# Editing a nanobody against a FliN-like protein

The nanobody covers a mostly helical surface on a flagellar motor switch protein FliN-like C-terminal domain-containing protein from Candidatus Curtissbacteria. Helices and a connecting loop form a hydrophobic patch there, bordered by polar and charged side chains.

Target sequence: MVGKDREDFASGLEGMVRERTGAELADVRALTELDVTELIRDLDVTTNTLLQIERIPKEMRSQDVKGQHLFNCGKVTVLNSVLTLLGQEKVVQAITRRAEAIREDRRREPAVSNF

Starting nanobody: QVQLVESGGGLVQAGGSLRLSCAASGRTDTIENVGWFRQAPGKEREIVGAIILSVGLAYYADSVRGRVTISRDYAQNTVYLQMNSLKPEDTAVYYCAALVPGLGYGRSSAEGFDYWGQGTQVTVSS

All structures and binding changes here are computed by a model that predicts and assesses each interface; none is measured. Numbering is sequential along each chain and follows no antibody scheme.

At the start, the binder's second complementarity-determining loop, CDR2, supplies most of the contact through I52, S54, V55, L57 and Y59. Each mutant is built on and compared with the parent sequence, meaning the best design so far. Edits always refer to the binder.

## L57T+A58V+Y105R

Computed binding goes down sharply. In the parent sequence, binder L57 nestles among target I53, D64, V65 and Q68, A58 grazes target V65, and Y105 in CDR3 rests on target I102. The mutant cannot be placed reliably. Shorter, more polar threonine may fill leucine's space poorly, but any of the edits could contribute.

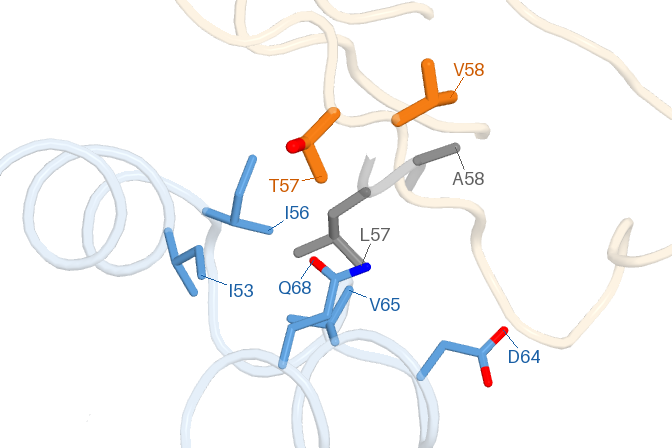
L57T+A58V beside target I53, D64, V65 and Q68, with old side chains in gray, new ones in orange and target residues in blue. Each close-up shows one of several predicted models, with close polar atoms joined by dashes; the text follows the consensus of the predictions, so the two can differ.

## Y59V+S109F

This pair brings a large predicted loss. Valine keeps the tyrosine's partners, target I56 and M60, and the new phenylalanine in CDR3 reaches target R55, I56 and P57. However, binder framework residue I47 loses contact with target M60. Valine may be too small to support the surrounding packing, though its effect is not isolated.

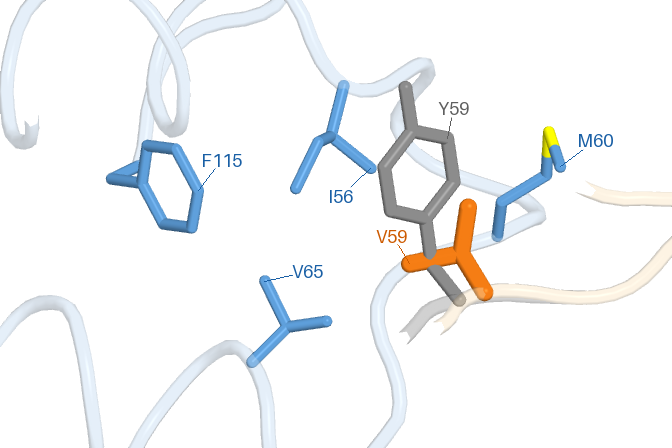
Y59V with target I56, M60 and V65.

## Y59F+G106T

Computed binding falls steeply. Binder Y59, which lies against target I56 and M60, loses only its hydroxyl, while G106, at the edge of target R106, gains a branched side chain. No dependable complex emerges. Threonine might crowd or distort CDR3, since glycine allows backbone shapes that branched residues resist.

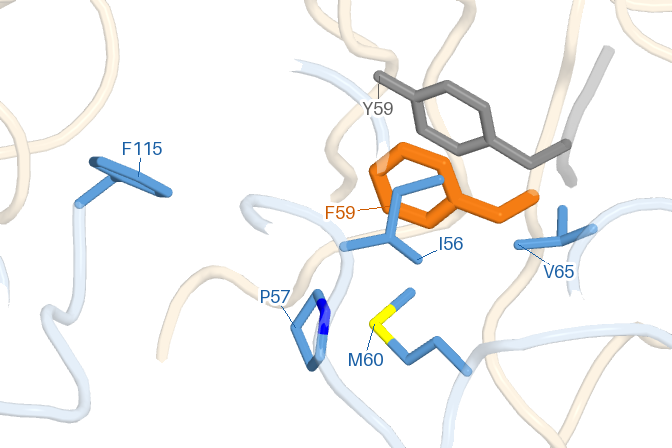
Y59F with target I56, P57 and M60.

## Y59E+G106S

The result is a large predicted loss, and the mutant's position on the target is uncertain. Glutamate replaces an aromatic ring with a charge beside hydrophobic target I56 and M60, where shedding water would probably be costly. Serine in place of the flexible CDR3 glycine may also matter.

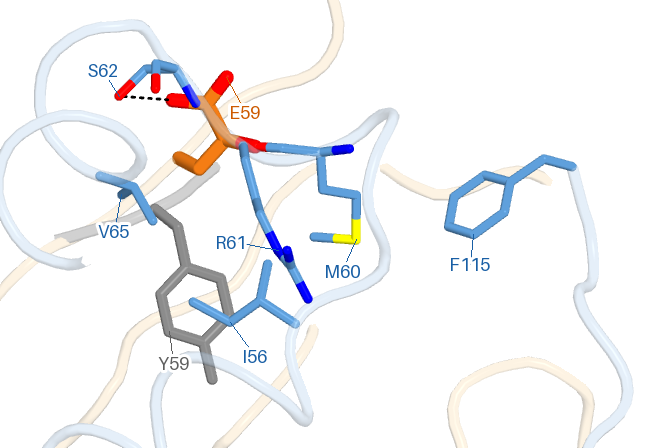
Y59E with target I56, M60, R61 and S62.

## G56D+L99I

Computed binding goes up. Binder position 56 in CDR2 has no consistent target contact as either glycine or aspartate, and position 99 in CDR3 gives up a faint contact with target R55. The contacts do not explain the gain. Both edits are carried into the new parent sequence.

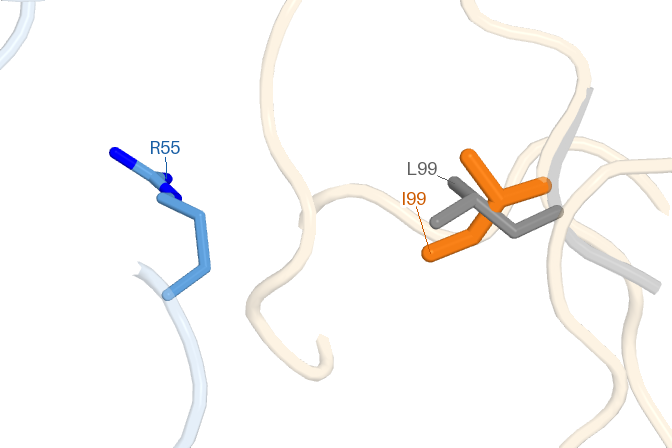
L99I with target R55.

## I52L+Y59K+A110I

A large predicted loss follows, with no trustworthy arrangement of the chains. In the parent sequence, binder I52 sits against target Q52 and I53, while A110 has no regular partner. Leucine changes the branching at that contact, and lysine introduces a charge where tyrosine meets target I56 and M60. The charge is a plausible cause, but the edits cannot be separated.

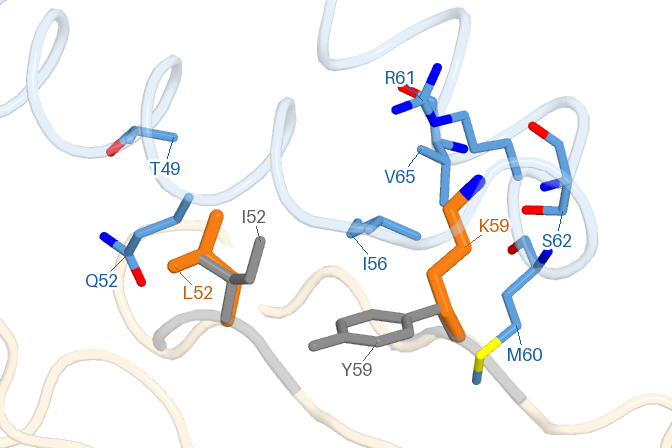
I52L+Y59K overlaid on the parent sequence's pose, with target Q52, I56 and M60.

## I52S+Y59W

Computed binding drops far below that of the parent sequence. Serine removes most of the nonpolar bulk facing target Q52 and I53, and tryptophan enlarges the ring facing target I56 and M60. A gap at one site and crowding at the other are possible, though the modelled complex is too uncertain to show either.

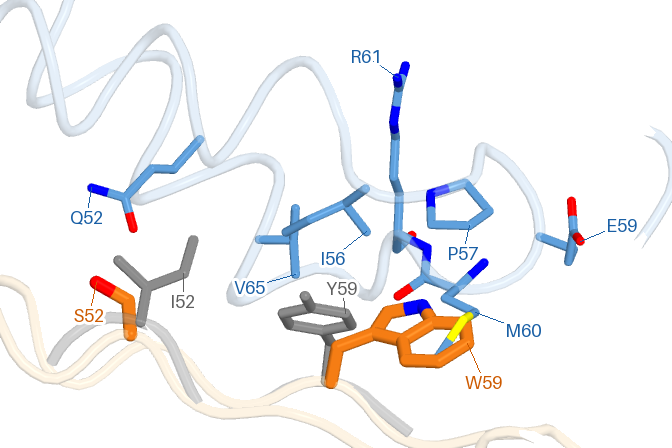
I52S+Y59W overlaid on the parent sequence's pose, with target Q52, I56, P57 and M60.

## E32N+N33Q+S109F

This mutant gives a predicted gain. In CDR1, binder E32 both touches and hydrogen-bonds to target Q52 beforehand. Afterwards N32 keeps the packing, and Q33, longer than the asparagine that only brushes target Q52, supplies the hydrogen bond.

In CDR3, position 109 trades a marginal contact with target R55 for packing against target P57, and the backbone of binder S108 gains a hydrogen bond to target R55. Aromatic rings often sit well on proline, but either loop could account for the gain. S109F also appears in the unfavorable Y59V mutant, which casts more suspicion on that valine. All three edits join the parent sequence.

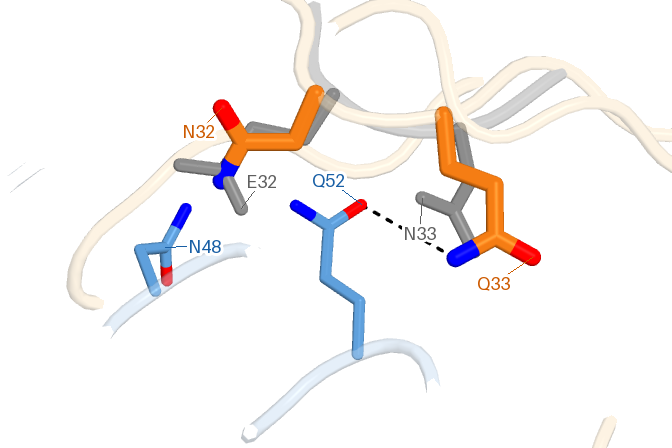
E32N+N33Q with target N48 and Q52.

## V55Y+Y105D+R107K

The predicted loss is large. In the parent sequence, binder V55 fits against target T49 and Q68, Y105 now lies along target R55 and R106, and R107 skims target E109. Tyrosine may be too bulky for the valine's site, while aspartate removes a ring that can rest against arginines. Lysine preserves the charge at binder position 107. Without a reliable mutant structure, the cause stays open.

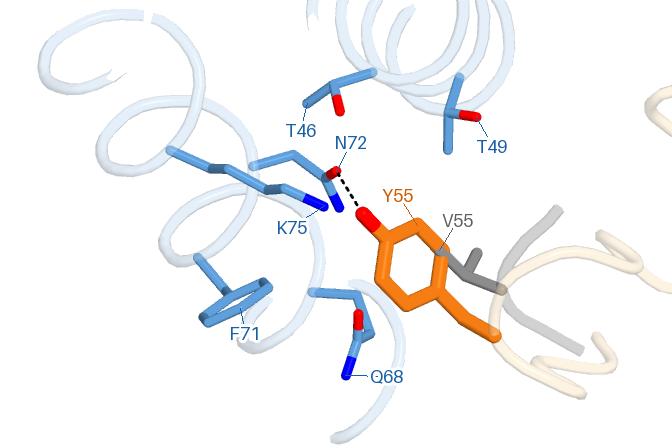
V55Y with target T49, Q68, F71 and N72.

## I52Q+V55H

Computed binding goes down by a wide margin, and the binder finds no convincing placement. Both edits replace branched hydrocarbon side chains with polar ones, one facing target Q52 and I53, the other target T49 and Q68. Even polar target residues offer carbon surfaces, which may suit compact hydrophobic partners better.

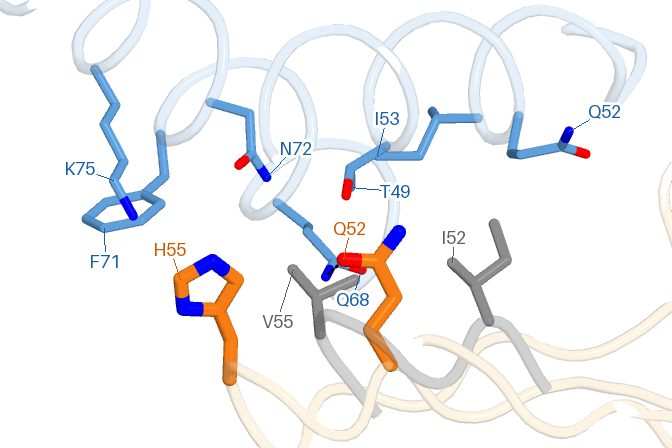
I52Q+V55H with target T49, Q52, I53 and Q68.

## N32G+G106A

Computed binding is essentially unchanged. Glycine at binder position 32 retains only a trace of contact with target Q52. Alanine at 106 lightly touches target R55 and E109, and the backbone hydrogen bonds from binder 106 and 108 to target R55 disappear. Those bonds therefore seem dispensable in this setting. The parent sequence stays as it is.

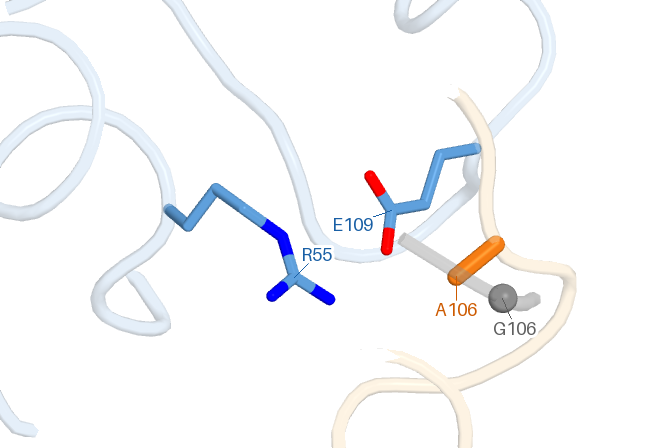
G106A with target R55 and E109.

## Y59F+F109Y

Predicted binding holds about level. Binder F59 still covers target I56 and M60, Y109 contacts target R55 as well as P57, and Q33 gains packing against target Q52. The ring at 59 appears to matter more than its hydroxyl. This points toward G106T in the earlier Y59F+G106T loss, although the parent sequence differs. Neither edit is kept.

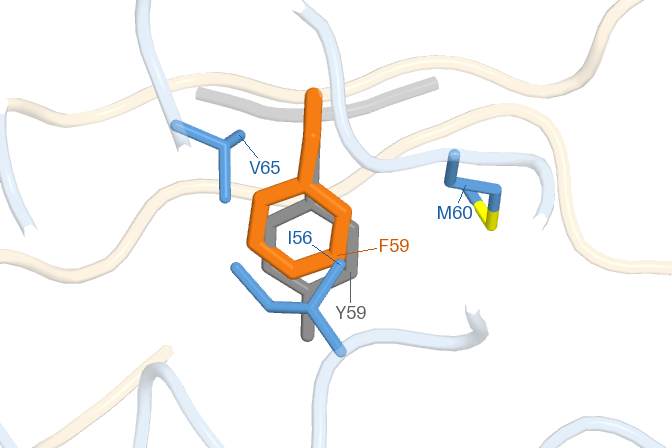
Y59F with target I56, M60 and V65.

## Q33D+V55Y

Together these edits cause a steep predicted loss. Aspartate is shorter than binder Q33 and lacks the amide available for hydrogen bonding to target Q52. Tyrosine again adds bulk beside target T49 and Q68. Either could disrupt the fit, but the new contacts cannot be predicted with confidence.

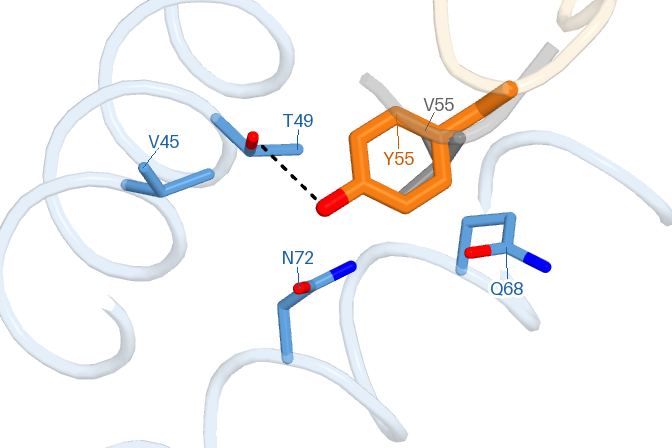
V55Y with target V45, T49, Q68 and N72.

## Y59R+F109S

Computed binding falls heavily, leaving no credible docked structure. The binder loses both the ring against target I56 and M60 and the ring against target P57. Charged arginine and small serine probably cover this nonpolar stretch of loop poorly.

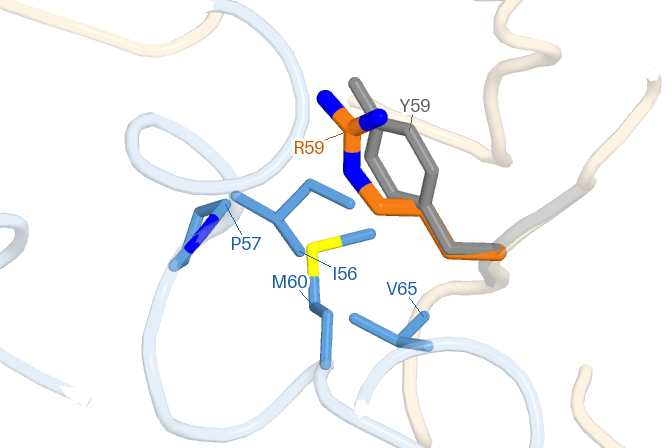
Y59R overlaid on the parent sequence's pose, with target I56, P57 and M60.

## V55Y+R107N

This mutant shows a large predicted loss, and its geometry is unresolved. Binder R107 has only a glancing contact with target E109, whereas V55 sits snugly by target T49 and Q68. Every mutant containing V55Y fares badly, which suggests crowding, although that edit is never tested alone.

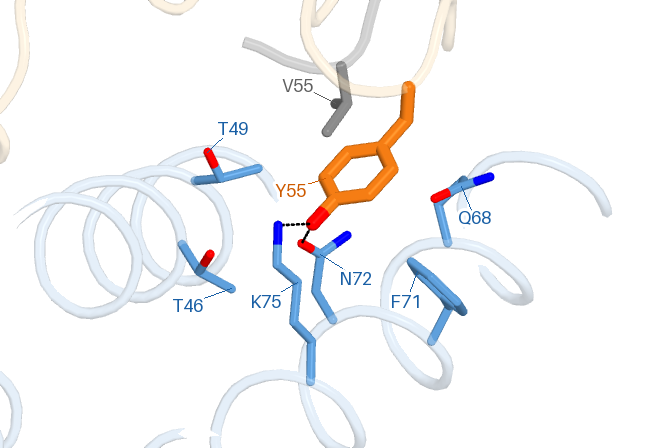
V55Y with target T49, Q68, N72 and K75.

## N32T+Y105H+R107V

There is no clear change in computed binding. Binder T32 hydrogen-bonds to target Q52 in place of asparagine's packing. H105 loses the tyrosine's contacts with target R55 and R106, V107 still grazes target E109, and F109 gains contact with target R55. These positions may be tolerant, or the gains may offset the losses. The edits are not carried forward.

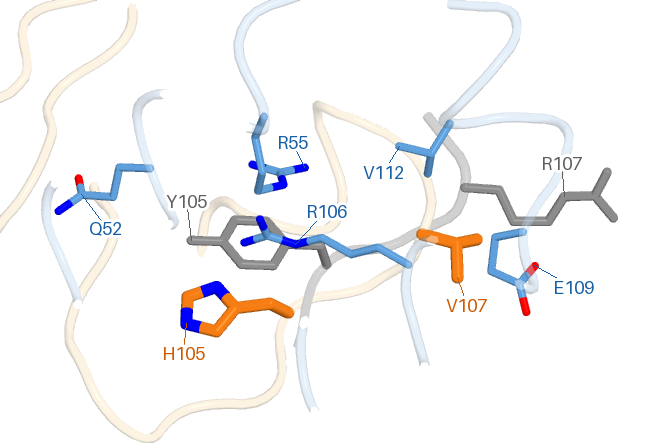
Y105H+R107V with target R55, R106 and E109.

## E32N+N33Q+G56D+L99I+S109F

The best design overall carries these edits. Its computed binding exceeds that of the starting nanobody, and its interface is predicted with confidence.

Final sequence: QVQLVESGGGLVQAGGSLRLSCAASGRTDTINQVGWFRQAPGKEREIVGAIILSVDLAYYADSVRGRVTISRDYAQNTVYLQMNSLKPEDTAVYYCAAIVPGLGYGRSFAEGFDYWGQGTQVTVSS

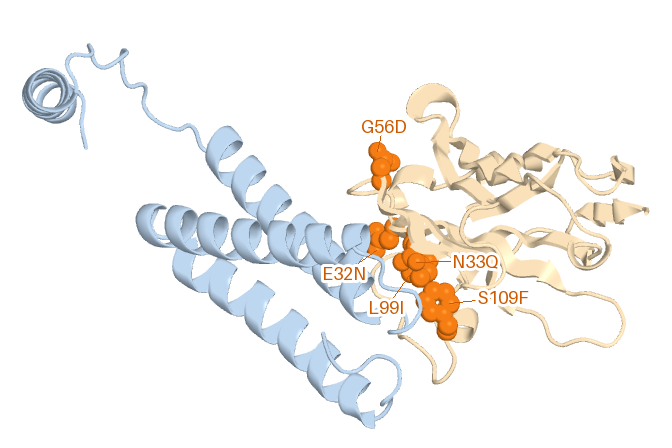
The final complex, with the target in pale blue, the binder in pale orange and side chains that differ from the start as orange spheres.

## What this target wants from a binder

The predictions favor a hydrophobic CDR2 core: binder I52 against target Q52 and I53, compact V55 against target T49 and Q68, and L57 among target I53, D64, V65 and Q68. Binder position 59 does best with tyrosine or phenylalanine over target I56 and M60. Binder I47 also touches target M60, while S54 hydrogen-bonds to target T49 and binder R65 to the backbone of target E59, though no edit tests these residues.

Around that core, the favored combination places a hydrogen-bonding glutamine at binder 33 beside target Q52 and an aromatic ring at binder 109 on target P57. It also retains G56D+L99I, whose predicted benefit is unexplained. Binder positions 32, 105 and 107 accept some variation, and 106 accepts alanine.

The predictions argue against charged, much smaller or much larger side chains at binder 59, bulky rings at 55, polar replacements at 52 or 57, and probably threonine at 106. Because every mutant combines edits, each of these preferences remains an inference.